# Substitutions in a nanobody directed at a thioredoxin-like fold

A glutamate projects from a helix of the target, a thioredoxin-like fold from Negativicutes, and places a negative charge among a leucine and two alanines. This helical face and the strand beside it form the site addressed by a 119-residue nanobody.

Target sequence: MKPLTLEICEGTSCHLLGSQDLLEAVAALPPDQRERIELREVSCLKSCHQGPSVRINGTVLPDMTPGRLVAVIHDYLSER

Starting nanobody: EVQLVESGGGLVQPGGSLTLSCAASGFTVSRNYVAWYRQAPGKKRELVAGIFSSGGTNYMDSVKGRFTISRDNAKNSVYLQMNSLRAEDTAVYYCATLDRRGGRITFVWGQGTLVTVSS

A model of the two together, with the target as the first chain:
Amino acid sequence: MKPLTLEICEGTSCHLLGSQDLLEAVAALPPDQRERIELREVSCLKSCHQGPSVRINGTVLPDMTPGRLVAVIHDYLSER
Amino acid sequence: EVQLVESGGGLVQPGGSLTLSCAASGFTVSRNYVAWYRQAPGKKRELVAGIFSSGGTNYMDSVKGRFTISRDNAKNSVYLQMNSLRAEDTAVYYCATLDRRGGRITFVWGQGTLVTVSS
């Protein structure tokens, strides 16, 4: 089972758009999920239009919310 | 530097209550996620309760209705009120917050405080 690499944009624009909420949502995941995630912050992932961006195993997802991020994480971890 | 110091653990009978305290330094509890974890002998460390920077809270299912996490911004401290304690709550309890140094996000842990629930 390979860990999920998750990078959350912490640049000024993403911070103003709520990237802190994403970070805390990941931190609050059940330990069995959280331990499978390598969590990092990065200064910029390109454009953050209506919400902050994340990168999951190299794929950039824009306009994230805590709920969407948790759902995406569940899908990735369920595929094993 | 970020430090967390837990206190309030002890021996208590089933059905009893304890209040755990987590004194924080090097960051403000009002602007950071702080959580309580516990680890019983031979078991994995598990999340008990967390308080978000927003003030929202979450709890593991087995402690809902019995435990309450709170914070006191003036004392820069986080508390865990534990009521209706059971033998399965016996564990070392740790306070934790996020460490953001170097780009990789990990937890900073306190030293832990032992809670023993036994008749």

Every effect reported here rests on a computed assessment of a predicted interface, so neither structures nor outcomes are measured. Residues are numbered sequentially along each chain, not by an antibody scheme. All substitutions are in the binder, and each mutant is made from and compared with the current lead, the best design up to that point.

In the starting model, binder Y33 (CDR1) and F52 (CDR2) lie against the glutamate, target E24, and nearby A28, while binder S53 hydrogen bonds to E24 through both side chain and backbone. In CDR3, L98 and R100 touch target L23, and G103 and I105 pair their backbones with the target strand at E41 and L39.

1. S53K with R100L greatly reduces predicted binding. In the starting design, S53 bonds to target E24, and R100 bonds to target Q20 while resting on L23. The mutant cannot be placed reliably, so its contacts are unknown. Lysine might seem suited to a glutamate, but it cannot copy the short reach of serine, and a leucine side chain forms no hydrogen bonds. The starting design remains the lead.

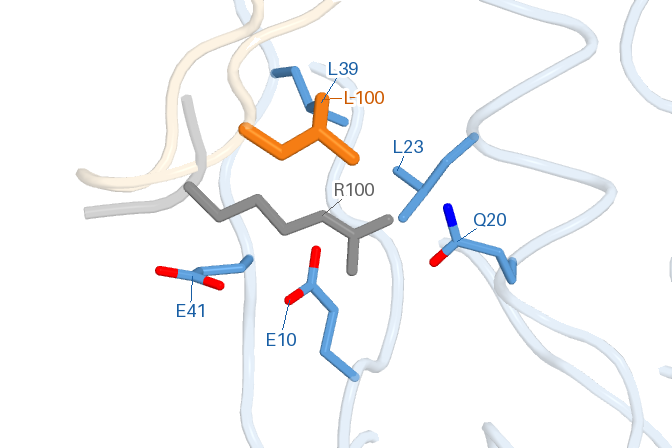
R100L near target Q20, L23 and E41, with the old side chain gray, the new one orange and target residues blue. These views use one predicted model apiece and draw its polar contacts as dashes; the text goes by what most predictions agree on, which may be fewer bonds.

2. S54N with T57L, both in CDR2, ranks better and becomes the current lead. Neither original residue has a steady contact with the target. Afterwards, N54 only grazes target D21 and L57 still has no stable partner, so the contacts do not explain the gain.

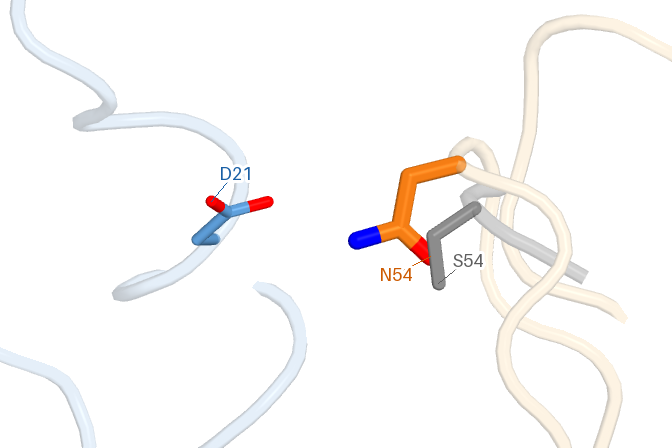
S54N beside target D21.

3. I105V with F107H improves predicted binding, and both CDR3 substitutions are carried forward. The smaller valine gives up contact with target R40 but keeps its packing on L23, L39 and E41 and its backbone bonds to R34 and L39. Where F107 simply lay against target A27, H107 also bonds to the A27 backbone and touches R34. Binder framework Y37 gains a bond to the same backbone, while binder L98 loses target L23. The added polar contacts plausibly account for the gain, although the two substitutions are not separated.

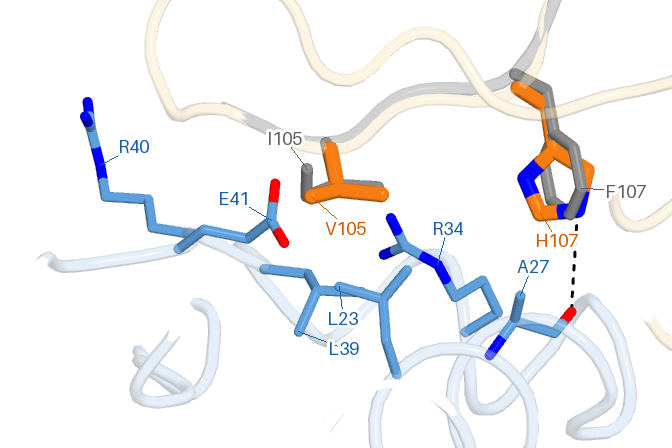
I105V and F107H among target L23, A27, R34 and L39 to E41.

4. F52Y with S53F is computed to be unfavorable. Y52 covers target E24 and A28 as phenylalanine did. F53 rests on target L23 and E24 and keeps the backbone bond to E24, but the serine's side-chain bond is gone, and binder Y33 loses its packing on target E24 and A28. The extra aromatic bulk appears to be a poor exchange for these contacts.

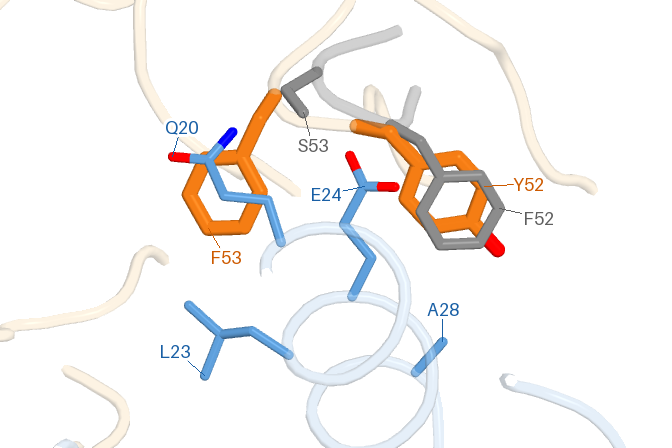
F52Y and S53F against target L23, E24 and A28.

5. With S53R and R104Y, predicted binding is weaker. R53 keeps the backbone bond to target E24 and leans on it, but no salt bridge replaces the hydroxyl bond. In CDR3, Y104 removes a positive charge from beside target R40, bonds to that arginine and packs against it and E38. Since that exchange looks benign, position 53 is the likelier source of the loss.

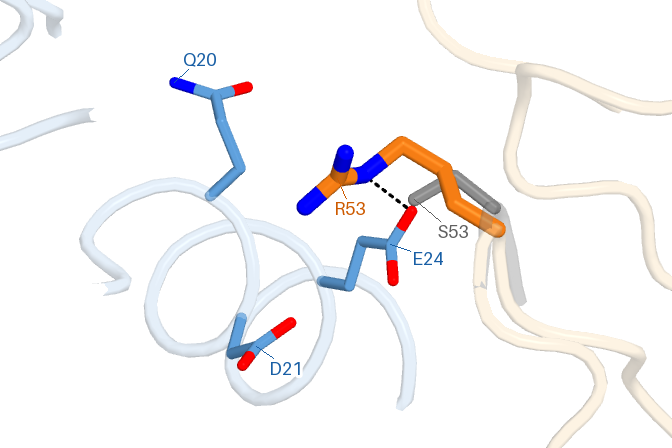
S53R near target Q20, D21 and E24.

6. R100N with H107F ranks far worse. In the current lead, R100 spans helix and strand, bonding to target Q20, lying on L23 and forming a salt bridge with E41. The shorter asparagine reaches only E41. F107 merely brushes target A27 and R34, and the bonds from binder positions 107 and 37 to the A27 backbone both disappear. New packing by binder L98 and V105 evidently does not compensate.

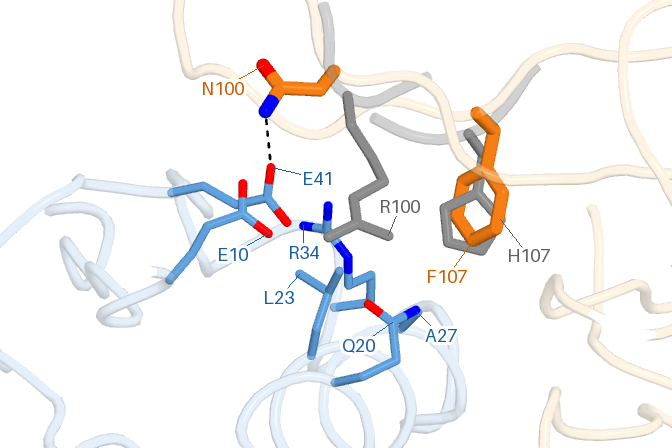
R100N and H107F with target Q20, L23, A27, R34 and E41.

7. The combination of S53R, R100S, G103D and R104Q is predicted to be very harmful. No dependable pose emerges. The substitutions remove the hydroxyl that bonds to target E24 and the arginine that spans target Q20 and E41. They also put an acid at binder position 103, whose backbone pairs with the acidic target E41. Any of these could outweigh the removal of a like charge near target R40.

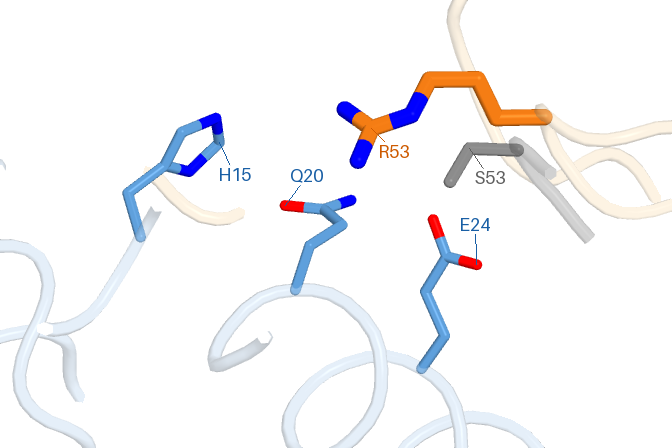
S53R, overlaid on the current lead's pose, near target H15, Q20 and E24.

8. L98G, R100H, G103N and R104E together make predicted binding much weaker. The model finds no convincing arrangement for this CDR3. Glycine lacks the side chain with which L98 touches target A27, histidine is probably too short to replace R100, and asparagine may disturb the backbone pairing at G103. Whatever attraction E104 offers target R40 does not rescue the mutant.

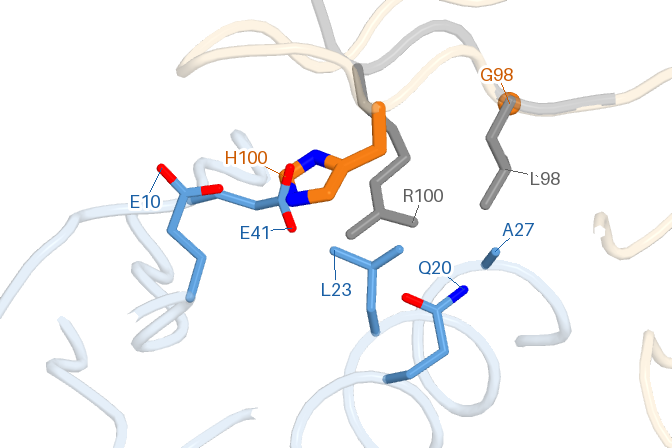
L98G and R100H, overlaid on the current lead's pose, with target Q20, L23, A27 and E41.

9. T28A, L57T, N58K and R104T are computed to be favorable as a set, and this mutant becomes the current lead. Binder positions 28 and 57 make no lasting contact before or after, and L57T restores the starting residue. In CDR2, N58 only skimmed target A28, whereas the longer lysine bonds to its backbone. T104 replaces a like-charge approach to target R40 with a hydrogen bond. These two new bonds are the probable contributors, in unknown proportion.

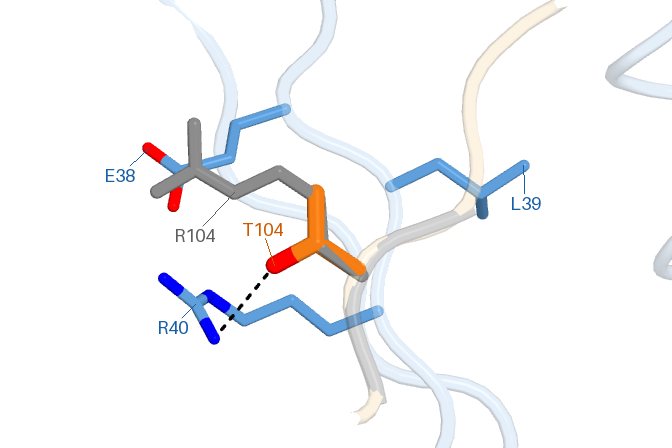
R104T beside target E38, L39 and R40.

10. Y33K with K58Y sharply reduces predicted binding. The Y33 ring had covered target E24, A27 and A28, and K58 had bonded to the A28 backbone. The mutant's placement is uncertain, but a flexible, charged lysine is presumably a poor cover for two alanines, and tyrosine may be unable to reproduce the bond from position 58.

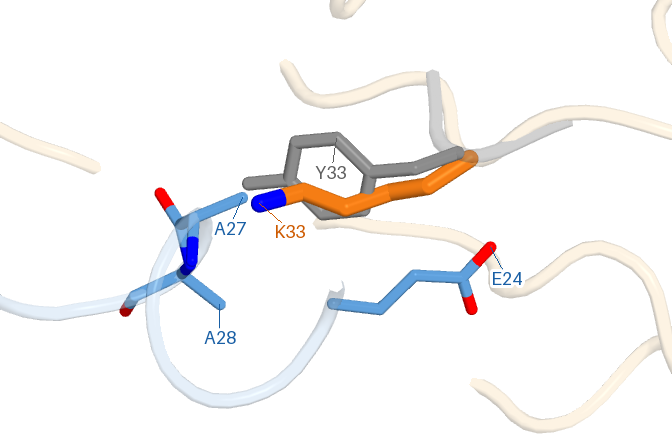
Y33K, overlaid on the current lead's pose, against target E24, A27 and A28.

11. S53Y with H107N ranks worse. Y53 lies on target Q20 and E24 and gains a bond to D21, but holds only the backbone bond of the original two to E24. N107 makes no steady contact where histidine engaged target A27 and R34. Binder Y37 again loses its bond to the A27 backbone, which suggests that this bond depends on H107. Framework L47 gains packing on target P31, apparently too little to make up the difference.

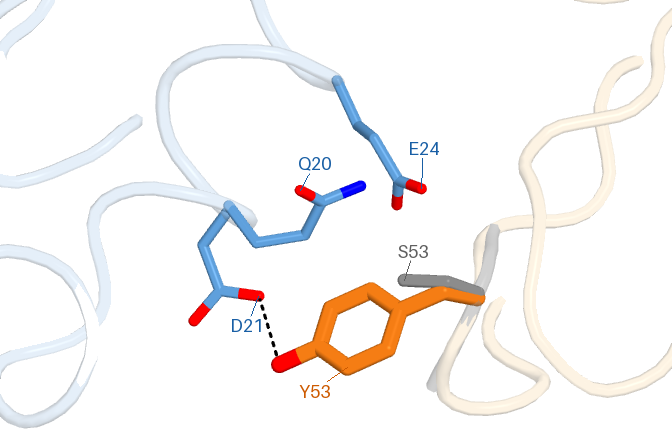
S53Y near target Q20, D21 and E24.

12. N32H, Y33Q, V105Y and H107L are jointly predicted to be very harmful. Binder N32 had only a glancing contact with target E24, but Y33 covered the helix, V105 sat among target L23, L39 and E41, and H107 bonded to target A27. With three anchoring side chains changed and no trustworthy pose, the loss cannot be assigned to any one.

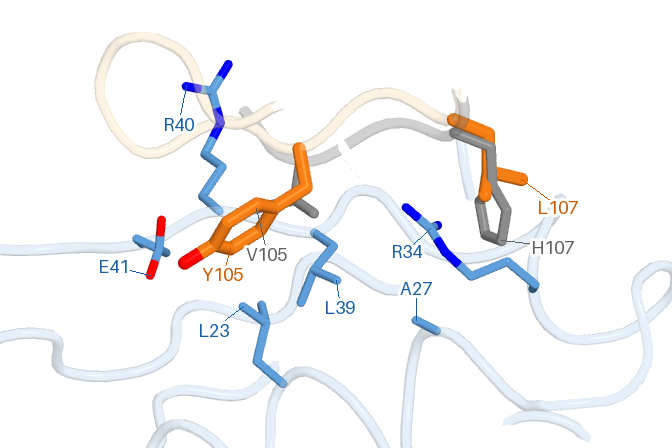
V105Y and H107L, overlaid on the current lead's pose, with target L23, A27, R34 and L39.

13. With F52R and R100N, predicted binding is far weaker. R52 forms a salt bridge with target D21 in place of the ring's packing on E24 and A28, and N100 makes only a hydrogen bond to target E41. The nanobody shifts: its Y33 leaves both target alanines, its Y37 bonds to target E24 instead of A27, and its S53 gains bonds to target Q20. The new polar contacts thus seem to come at the expense of the fit over the alanines.

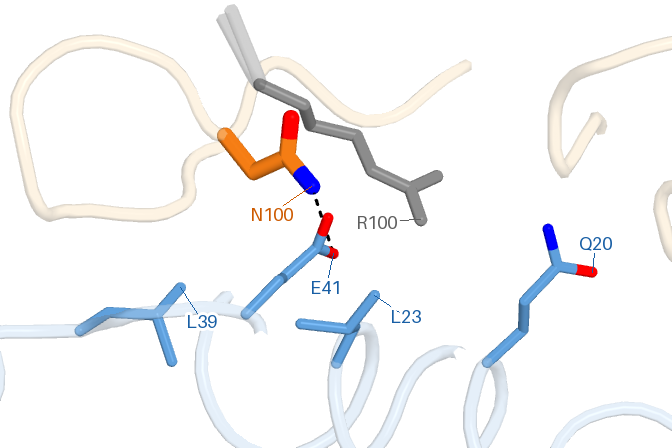
R100N among target Q20, L23, L39 and E41.

14. S53N with L98V is computed to be strongly unfavorable. Both changes are chemically modest, yet the complex is no longer modelled with confidence. Asparagine may miss the geometry of the serine's bond to target E24, and valine may fall short of target L23 and A27, both of which L98 touches in the current lead.

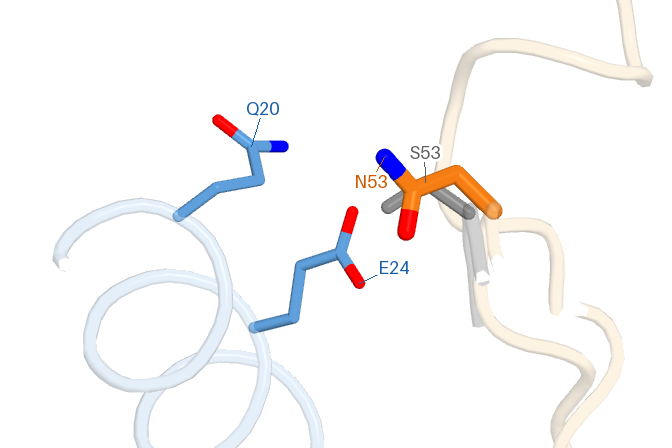
S53N, overlaid on the current lead's pose, beside target Q20 and E24.

15. F52L with T104R reduces predicted binding. Leucine keeps contact with target E24 but not A28, and binder K58 loses its bond to the A28 backbone. R104 makes only faint contact with target E38, L39 and R40, without the threonine's bond to R40. The cost could arise at the helix, the strand or both.

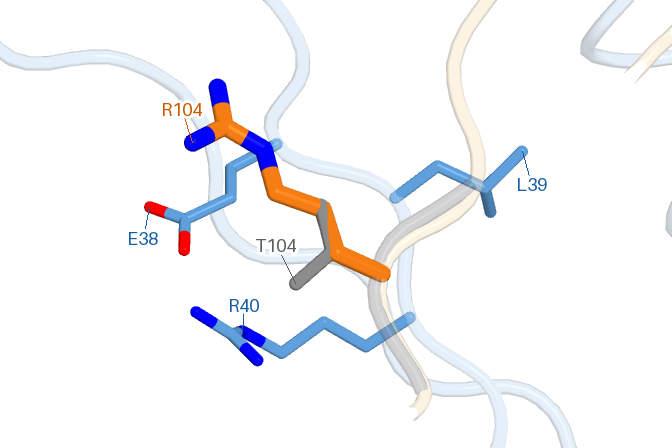
T104R beside target E38, L39 and R40.

16. L98E with V105Y ranks far worse. E98 stays on target A27 and forms a salt bridge with R34, but leaves L23. Y105 retains the valine's contacts, adds packing on target R40 and bonds to E10. Meanwhile, binder R100 loses target Q20 and L23, and binder L47 loses target A28. A reasonable inference is that charge and bulk around L23 disturb more than the new contacts repay.

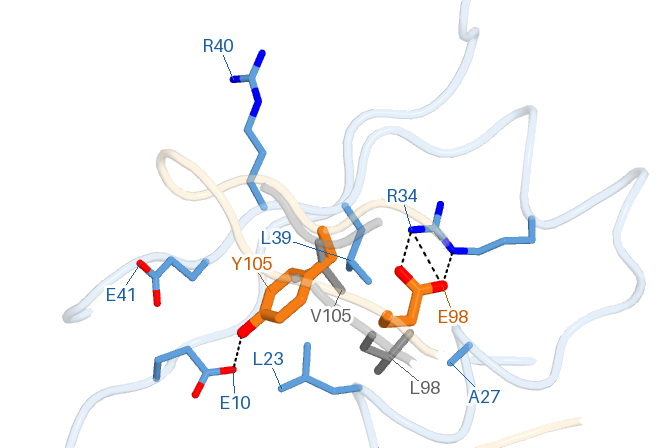
L98E and V105Y among target E10, L23, A27, R34 and L39 to E41.

The best design overall is mutant 9, whose interface is confidently modelled and whose predicted binding is far stronger than that of the start. It carries T28A, S54N, N58K, R104T, I105V and F107H.

Final sequence: EVQLVESGGGLVQPGGSLTLSCAASGFAVSRNYVAWYRQAPGKKRELVAGIFSNGGTKYMDSVKGRFTISRDNAKNSVYLQMNSLRAEDTAVYYCATLDRRGGTVTHVWGQGTLVTVSS

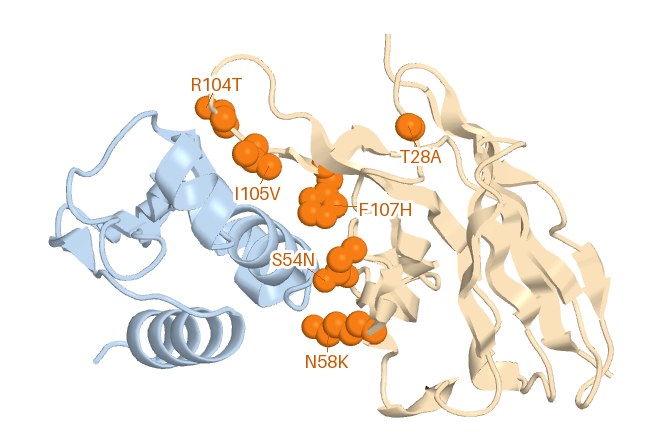
The final complex, with the target pale blue, the binder pale orange and side chains that differ from the start as orange spheres.

Because every mutant combines substitutions, preferences at single positions remain inferences. On the target helix, the predictions favor aromatic rings at binder positions 33 and 52 over target E24 and the alanines, and a leucine at 98 against target L23 and A27. They favor a small hydroxyl at 53 for target E24, as every mutant that replaces this serine ranks worse. Hydrogen-bond donors suit the target backbone, with binder H107 and Y37 reaching A27 and binder K58 reaching A28.

Along the strand, the predictions favor backbone pairing through binder G103 and a compact V105, a neutral polar residue such as threonine at 104 beside target R40, and a long arginine at 100 linking target Q20, L23 and E41. They disfavor designs with a shorter side chain at 100, a larger one at 53, tyrosine at 105, or charge at the packing positions 33, 52 and 98, even where that charge forms a new salt bridge.